Nanobody replacements against a bacterial YHS domain protein

A phenylalanine on one of the target's helices marked the site, surrounded by other hydrophobic side chains and with charged residues nearby. The target was a bacterial YHS domain protein, possibly one domain of a longer chain, and the binder was a nanobody of 113 residues. All structures were modelled, and every gain, loss or tie described here was a computational estimate, not a measurement.

Target sequence: MTTDSHDPLHDNHQEGQLSMTQNHPPELQGHCPVAYFAVGEPMKGDPQFSSTHDGKVYHFANEEAKQEFDTNPDRYIPAYGGQCAFGISIDKEFEACPTNFKIIDGKLHLFLKNDETDALELWNREDEAKCLANADRHWSARR

Starting nanobody: DVQLQASGGGSVQAGGSLRLSCVASQNIYKFELLGWYRQVPGSQRERVALIFQGDETYAGSVEGRFTISRDNAKNSIYLQMNNLKPEDSAVYYCRADGDYDYWGQGTQVTVSS

The two are predicted to dock like this:
Amino acid sequence: MTTDSHDPLHDNHQEGQLSMTQNHPPELQGHCPVAYFAVGEPMKGDPQFSSTHDGKVYHFANEEAKQEFDTNPDRYIPAYGGQCAFGISIDKEFEACPTNFKIIDGKLHLFLKNDETDALELWNREDEAKCLANADRHWSARR
Amino acid sequence: DVQLQASGGGSVQAGGSLRLSCVASQNIYKFELLGWYRQVPGSQRERVALIFQGDETYAGSVEGRFTISRDNAKNSIYLQMNNLKPEDSAVYYCRADGDYDYWGQGTQVTVSS
Repeated sequence: MTTDSHDPLHDNHQEGQLSMTQNHPPELQGHCPVAYFAVGEPMKGDPQFSSTHDGKVYHFANEEAKQEFDTNPDRYIPAYGGQCAFGISIDKEFEACPTNFKIIDGKLHLFLKNDETDALELWNREDEAKCLANADRHWSARR
Repeated sequence: DVQLQASGGGSVQAGGSLRLSCVASQNIYKFELLGWYRQVPGSQRERVALIFQGDETYAGSVEGRFTISRDNAKNSIYLQMNNLKPEDSAVYYCRADGDYDYWGQGTQVTVSS
């Protein structure tokens, strides 16, 4: 935040200003949504290249990626709100790992990965068309 | 190498209950996914119930009627099947997936009207 509220007089202002700026961490843990398509790899974005779309904050690798997203956001927004696609296919919400991804039918899909589990590997061992159909059905029911 | 032995299938009338068991030759606590799947002739295998990340999930068609559970001390996975319907008739396969994907040989469930 360029206007830091650490000024003692401004720190006495309403909590809403500080709370709102602090409560919007970037999607994808700050990874650039465009880079998955343009480079084929997850890349951390730079906070100086940022956009808000539908109340969600995105960071970008560079100005060109920001402009591309701002013009075509639906191309780059991840499926299922950025949650683990395998999880949604079984009607459960799990936080995805931004480096564990697959582009399927032109859409970014993300997957849980931790020390004990790699949901992308589980996904690839199933019938992908059935997993997608299940995930789409469950996601539609949540909306 | 892990072997899964499924059992507990059989014939019951609609409205009846069965309990399926699947015994693994090794400890099941190391698997990322445990579950039961079923298959009718001419169809692909479908998910019935899973244990994943500590959660239990169910196909919509069996929710409220089937319960998956595990007993790590017995290396076993169970499927309690209540209020069975003719459309539940299938071969039921247990699954344990981790570094490798293991399947049981199946147990037949037949539900008559």

Numbering runs sequentially along each chain and follows no antibody convention. That phenylalanine, the target's F86, formed a hydrophobic patch with I90, F94, L112 and L122. In the starting model, the nanobody covered it with L33 from CDR1 and L50, F52, Q53 and T57 from CDR2. The target's E126 paired with the nanobody's Y37, R47 and R95, while the target's R125 met CDR3. This starting nanobody was the first working design.

The first variant, Y100→I in CDR3, left the modelled interaction about as strong as before. Tyrosine had only grazed the target's R125, and isoleucine did the same, suggesting that the ring contributed little. Elsewhere, the nanobody's R45 lost its backbone hydrogen bond to the target's K130 and L50 came off the target's I90, at no evident cost. Y100 was retained.

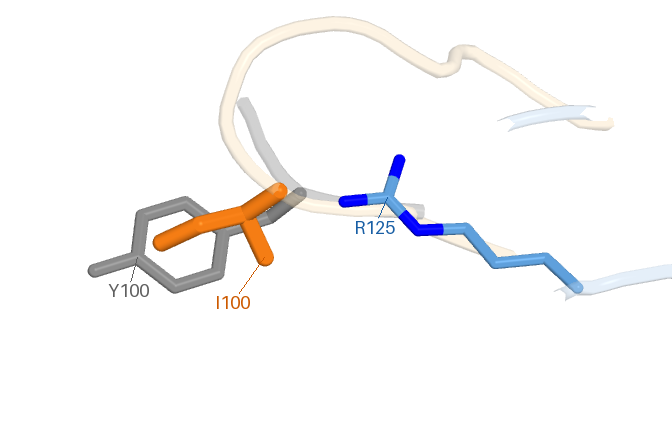
Y100→I beside the target's R125, with the old side chain in gray, the new one in orange and target residues in blue. Dashes in these pictures mark polar contacts in a single prediction; the text goes by what most predictions agree on, which may be fewer bonds.

With T57→N in CDR2, the modelled interface deteriorated sharply. Threonine had rested against the target's I90 and K92, whereas the asparagine variant could not be placed reliably. Asparagine is more polar and lacks threonine's methyl group, so it may have been a poor partner for isoleucine and the hydrocarbon stem of lysine. The replacement was dropped.

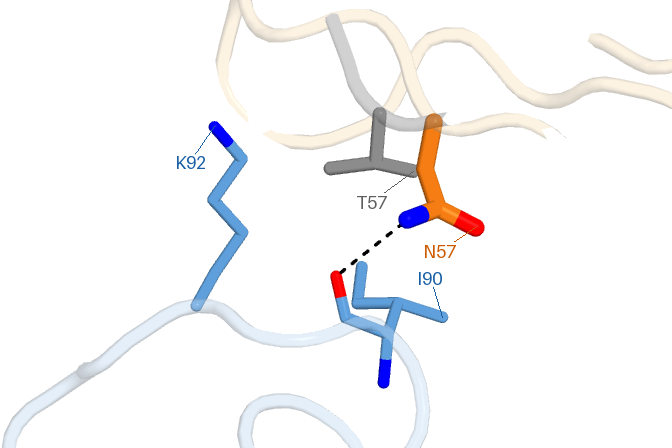
T57→N with the target's I90 and K92.

T57→I made no appreciable difference to predicted stability. Isoleucine took over the packing against the target's I90 and K92, although the nanobody's Q44 and R45 lost contacts with the target's K130, and F52 drew away from the target's L112. Isoleucine branches at the beta carbon just as threonine does, and the tie suggested that the hydroxyl was dispensable. The working design kept T57.

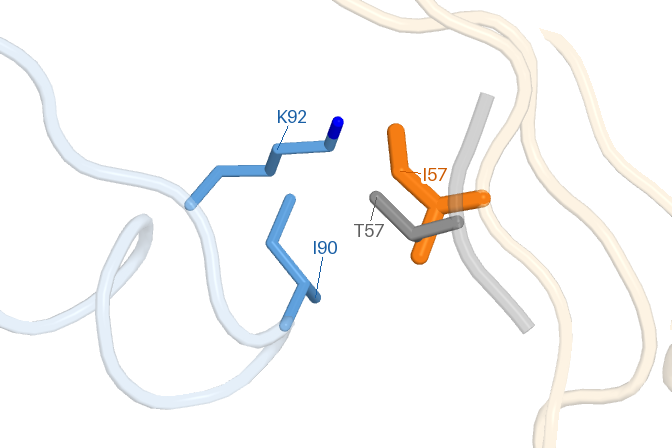
T57→I with the target's I90 and K92.

F52→Y, also in CDR2, was predicted to destabilize the complex severely. The phenylalanine had been nested among the target's F86, I90, F94, L112, T117 and L122; with tyrosine, no trustworthy binding arrangement emerged. The added hydroxyl probably had neither room nor a good hydrogen-bond partner in this largely nonpolar pocket. F52 stayed.

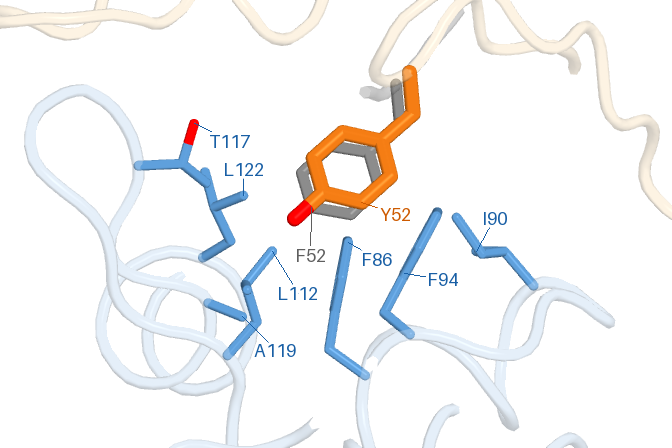
F52→Y among the target's F86, I90, F94, L112, T117, A119 and L122.

The modelled interaction got weaker with T57→L, which was set aside. Leucine still lay against the target's I90 and K92, and the nanobody's D55 even gained a salt bridge to K92, so the contacts did not account for the decline. Across this position, threonine and isoleucine fared better than asparagine and leucine. Beta branching, which suits an extended backbone, may have mattered more than hydrophobicity alone.

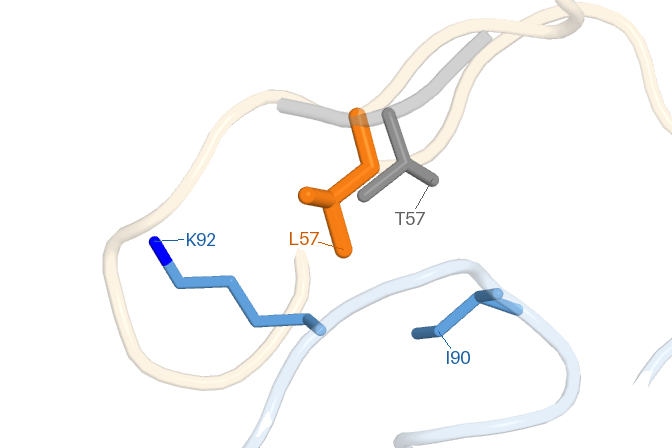
T57→L with the target's I90 and K92.

L50→W in CDR2 led to a large deterioration of the modelled interface. Leucine had packed against the target's I90, but the tryptophan variant had no dependable placement on the target. A double ring may simply have been too bulky where the two surfaces met. The leucine remained.

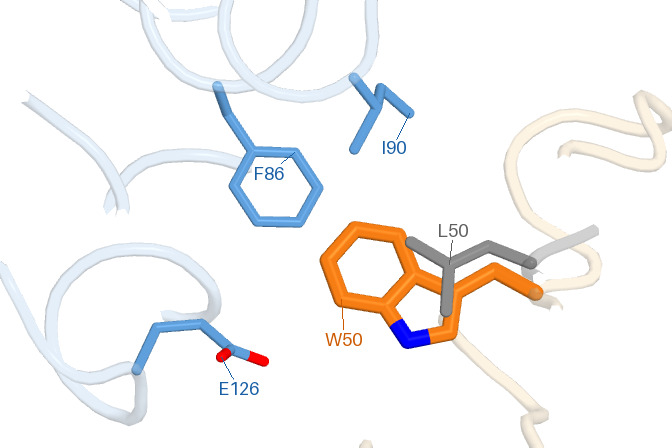
L50→W near the target's F86, I90 and E126.

In CDR3, D97→N was predicted to destabilize the complex. Aspartate had packed against the target's L122 and R125 and formed a salt bridge with the arginine. Asparagine kept the L122 contact but offered R125 only a hydrogen bond. Elsewhere, the nanobody's E32 gained a hydrogen bond to the backbone of the target's D118, and Q44 stopped packing against the target's K130. Since aspartate and asparagine are nearly the same size, the missing charge was the likely cause. D97 was kept.

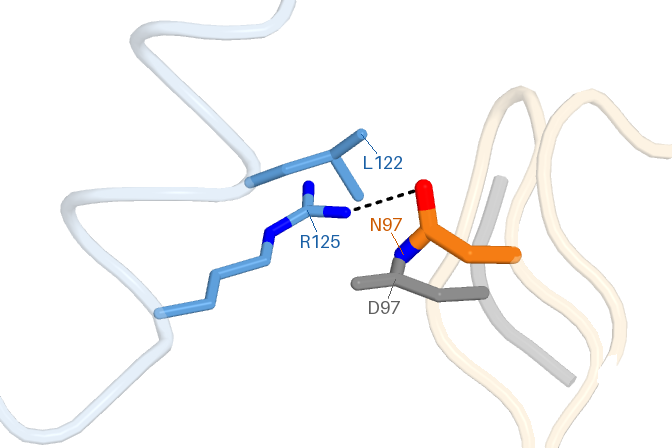
D97→N with the target's L122 and R125.

Two residues along, D99→N left the modelled interface essentially level. Both residues hydrogen-bonded to the target's R125 through their backbone, which is the same in either. This probably explained why the charge could be spared here but not at the nanobody's position 97. With nothing gained, the working design was unchanged.

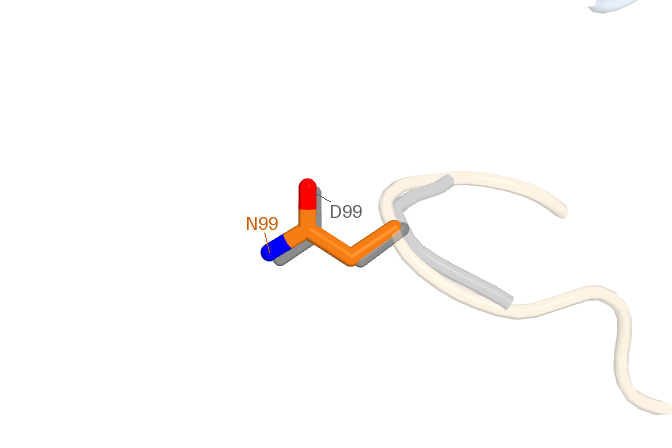
D99→N, with no target residue near enough to be drawn.

D101→E in CDR3 made the modelled interaction stronger. Aspartate had scarcely reached the target's R125, while glutamate, longer by one methylene, packed against it. The extra reach plausibly brought a negative side chain closer to the arginine, though no salt bridge was seen. The nanobody's L50 lost its packing against the target's I90 without cancelling the gain. This variant became the working design.

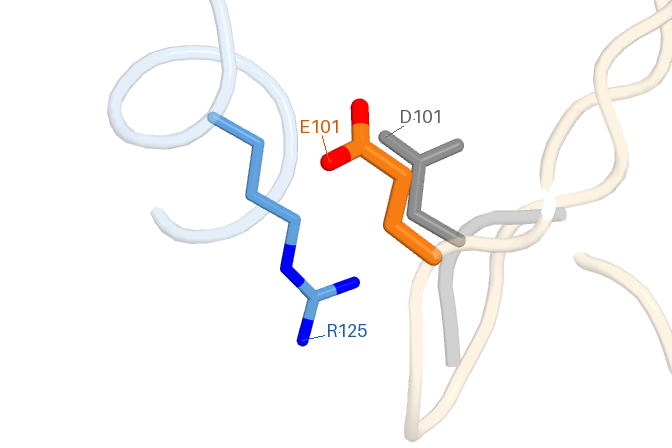
D101→E beside the target's R125.

On that background, L33→F in CDR1 weakened the modelled interaction. Phenylalanine touched the target's F86 and L122 just as leucine had, and the nanobody's L50 returned to the target's I90. However, the nanobody's E32, Q44 and R45 lost contacts with the target's T117, D127 and K130, respectively. The larger ring may have nudged the nanobody out of position while reaching no new partners. It was not carried forward.

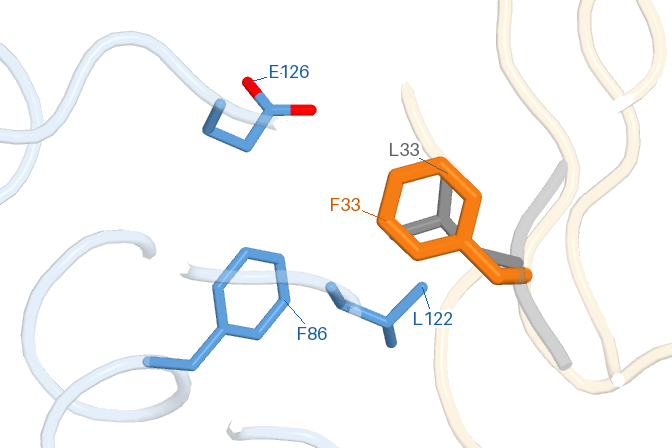
L33→F with the target's F86, L122 and E126.

The modelled interface improved with E32→S in CDR1. In the working design, glutamate had packed against the target's E116 and T117 and hydrogen-bonded to the backbone of D118. Serine kept only the T117 contact. Touching less of the target could have helped because it removed a long, negatively charged side chain from an acidic loop. S32 joined E101 in the working design.

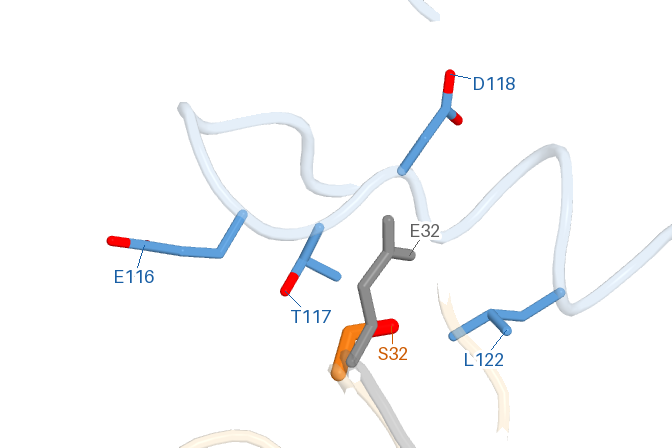
E32→S beside the target's E116, T117, D118 and L122.

L33→Y made the modelled interaction much weaker and was discarded. Tyrosine preserved leucine's packing against the target's F86 and L122 and added a hydrogen bond to E126. Meanwhile, the nanobody's Q44 lost its hydrogen bond to the target's D127, R47 lost one to the backbone of the target's S89, and S32 traded packing for a hydrogen bond at the target's T117. Both aromatics now appeared too large for this position, and tyrosine's hydroxyl may also have intruded on the polar network around E126.

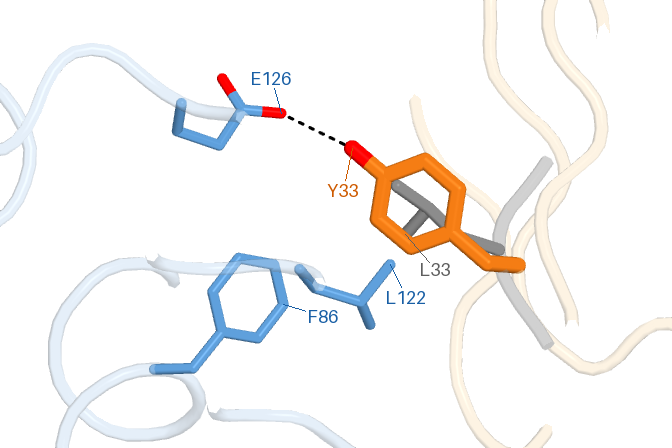
L33→Y with the target's F86, L122 and E126.

G98→F in CDR3 was predicted to make the complex less stable. Glycine had made a backbone hydrogen bond to the target's R125. Phenylalanine lost that bond and merely brushed the target's E116, E121 and R125. The loop may have needed glycine's conformational freedom to present its backbone, and the charged surroundings offered the ring little in return. G98 was retained.

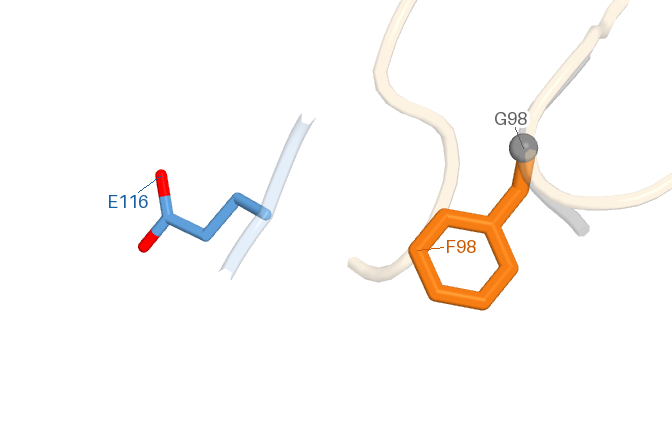
G98→F near the target's E116.

Reversing a charge with E101→R caused the modelled interface to deteriorate. Like glutamate, arginine packed against the target's R125, and it added a hydrogen bond to that residue's backbone. The nanobody's T57 also gained one to the backbone of the target's I90. Against this, R47 lost its salt bridge to the target's E126 and a hydrogen bond to the target's S89, and Q44 lost its bond to the target's D127. Another positive charge beside R125 may have unsettled these pairings. The working design kept E101.

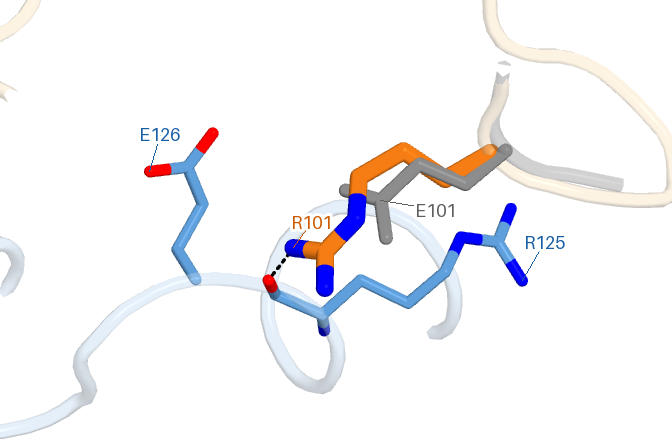
E101→R with the target's R125 and E126.

With L50→K, the modelled interaction became far weaker. By now leucine made only glancing contact with the target's I90, yet the lysine variant found no credible position on the target. Burying a charge near the hydrophobic patch was a plausible penalty. Together with the tryptophan result, this suggested that even a lightly touching residue could be tightly restricted in size and polarity. L50 stayed.

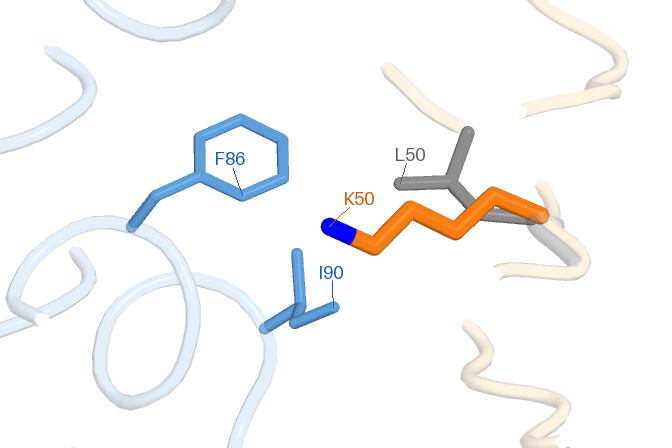
L50→K, laid onto the earlier design's pose, near the target's F86 and I90.

R95→L in CDR3 was predicted to destabilize the complex greatly. Arginine had formed a salt bridge with the target's E126, while leucine made no lasting contact with the target. The nanobody's L33 also left the target's F86 and E101 left the target's R125, although Q44 gained a hydrogen bond to the target's K130. The salt bridge seemed both to balance E126 and to hold neighbouring contacts in place. The replacement was rejected.

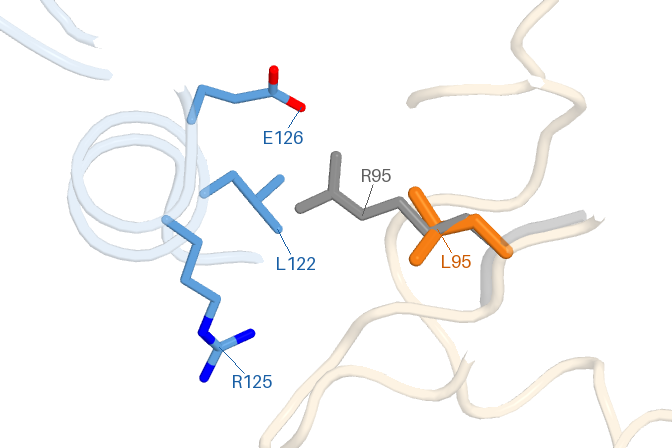
R95→L with the target's L122, R125 and E126.

S32→N weakened the modelled interaction. Asparagine maintained serine's packing against the target's T117 and added a hydrogen bond to the backbone of E116, so lost contacts were not the explanation. Serine had now outperformed both an acidic residue and a neutral amide, which hinted that small size mattered here, beyond any effect of charge. S32 was kept.

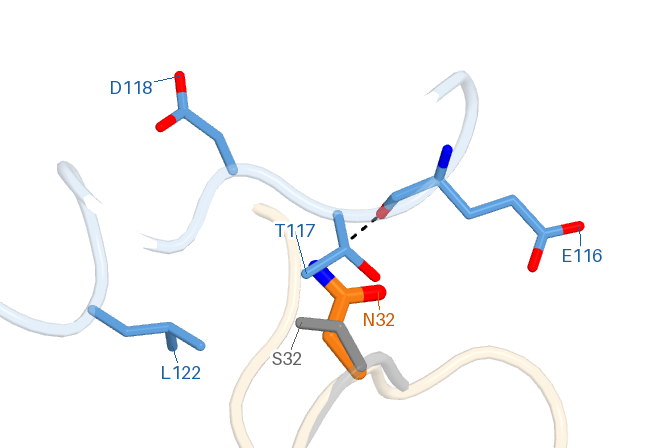
S32→N beside the target's E116, T117, D118 and L122.

After Y100→F, predicted stability was about the same. Phenylalanine skimmed the target's R125 as tyrosine had. Like the isoleucine variant, this suggested that the position lay at the margin of the interface and did not need its hydroxyl. Y100 remained in place.

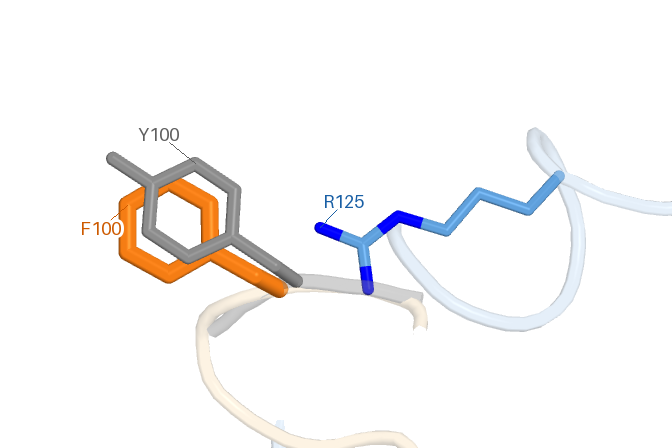
Y100→F beside the target's R125.

The best design overall carried E32→S/D101→E. Its modelled interaction was stronger than that of the starting nanobody, and its interface was predicted with moderate confidence.

Final nanobody: DVQLQASGGGSVQAGGSLRLSCVASQNIYKFSLLGWYRQVPGSQRERVALIFQGDETYAGSVEGRFTISRDNAKNSIYLQMNNLKPEDSAVYYCRADGDYEYWGQGTQVTVSS

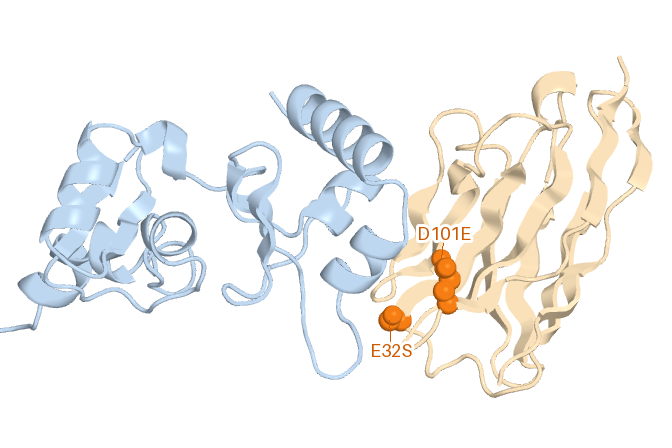
The whole final complex, with the target in pale blue, the nanobody in pale orange and the side chains that differ from the start as orange spheres.

On the target's hydrophobic patch, the predictions favored a close nonpolar fit: phenylalanine at nanobody position 52, leucine at 33 and 50, and a beta-branched residue at 57 against the target's I90 and K92. They disfavored tyrosine at 52, aromatics at 33, bulk or positive charge at 50, and asparagine or leucine at 57. Beside the target's acidic loop at E116 to D118, they favored a small serine at nanobody position 32.

On the charged side, the predictions favored complementary partners. The target's E126 was best served by keeping the nanobody's R95, alongside Y37 and R47, which, like Q53, made persistent contacts but were never varied. The target's R125 was best matched by aspartate at nanobody position 97, glycine at 98 and glutamate at 101, while positions 99 and 100 tolerated the replacements tried. The changes to avoid were removing the salt bridges at 95 or 97, putting a ring at 98 and placing a positive charge at 101. An added hydrogen bond was no guarantee of a predicted gain, and suitable size and charge were the better guides.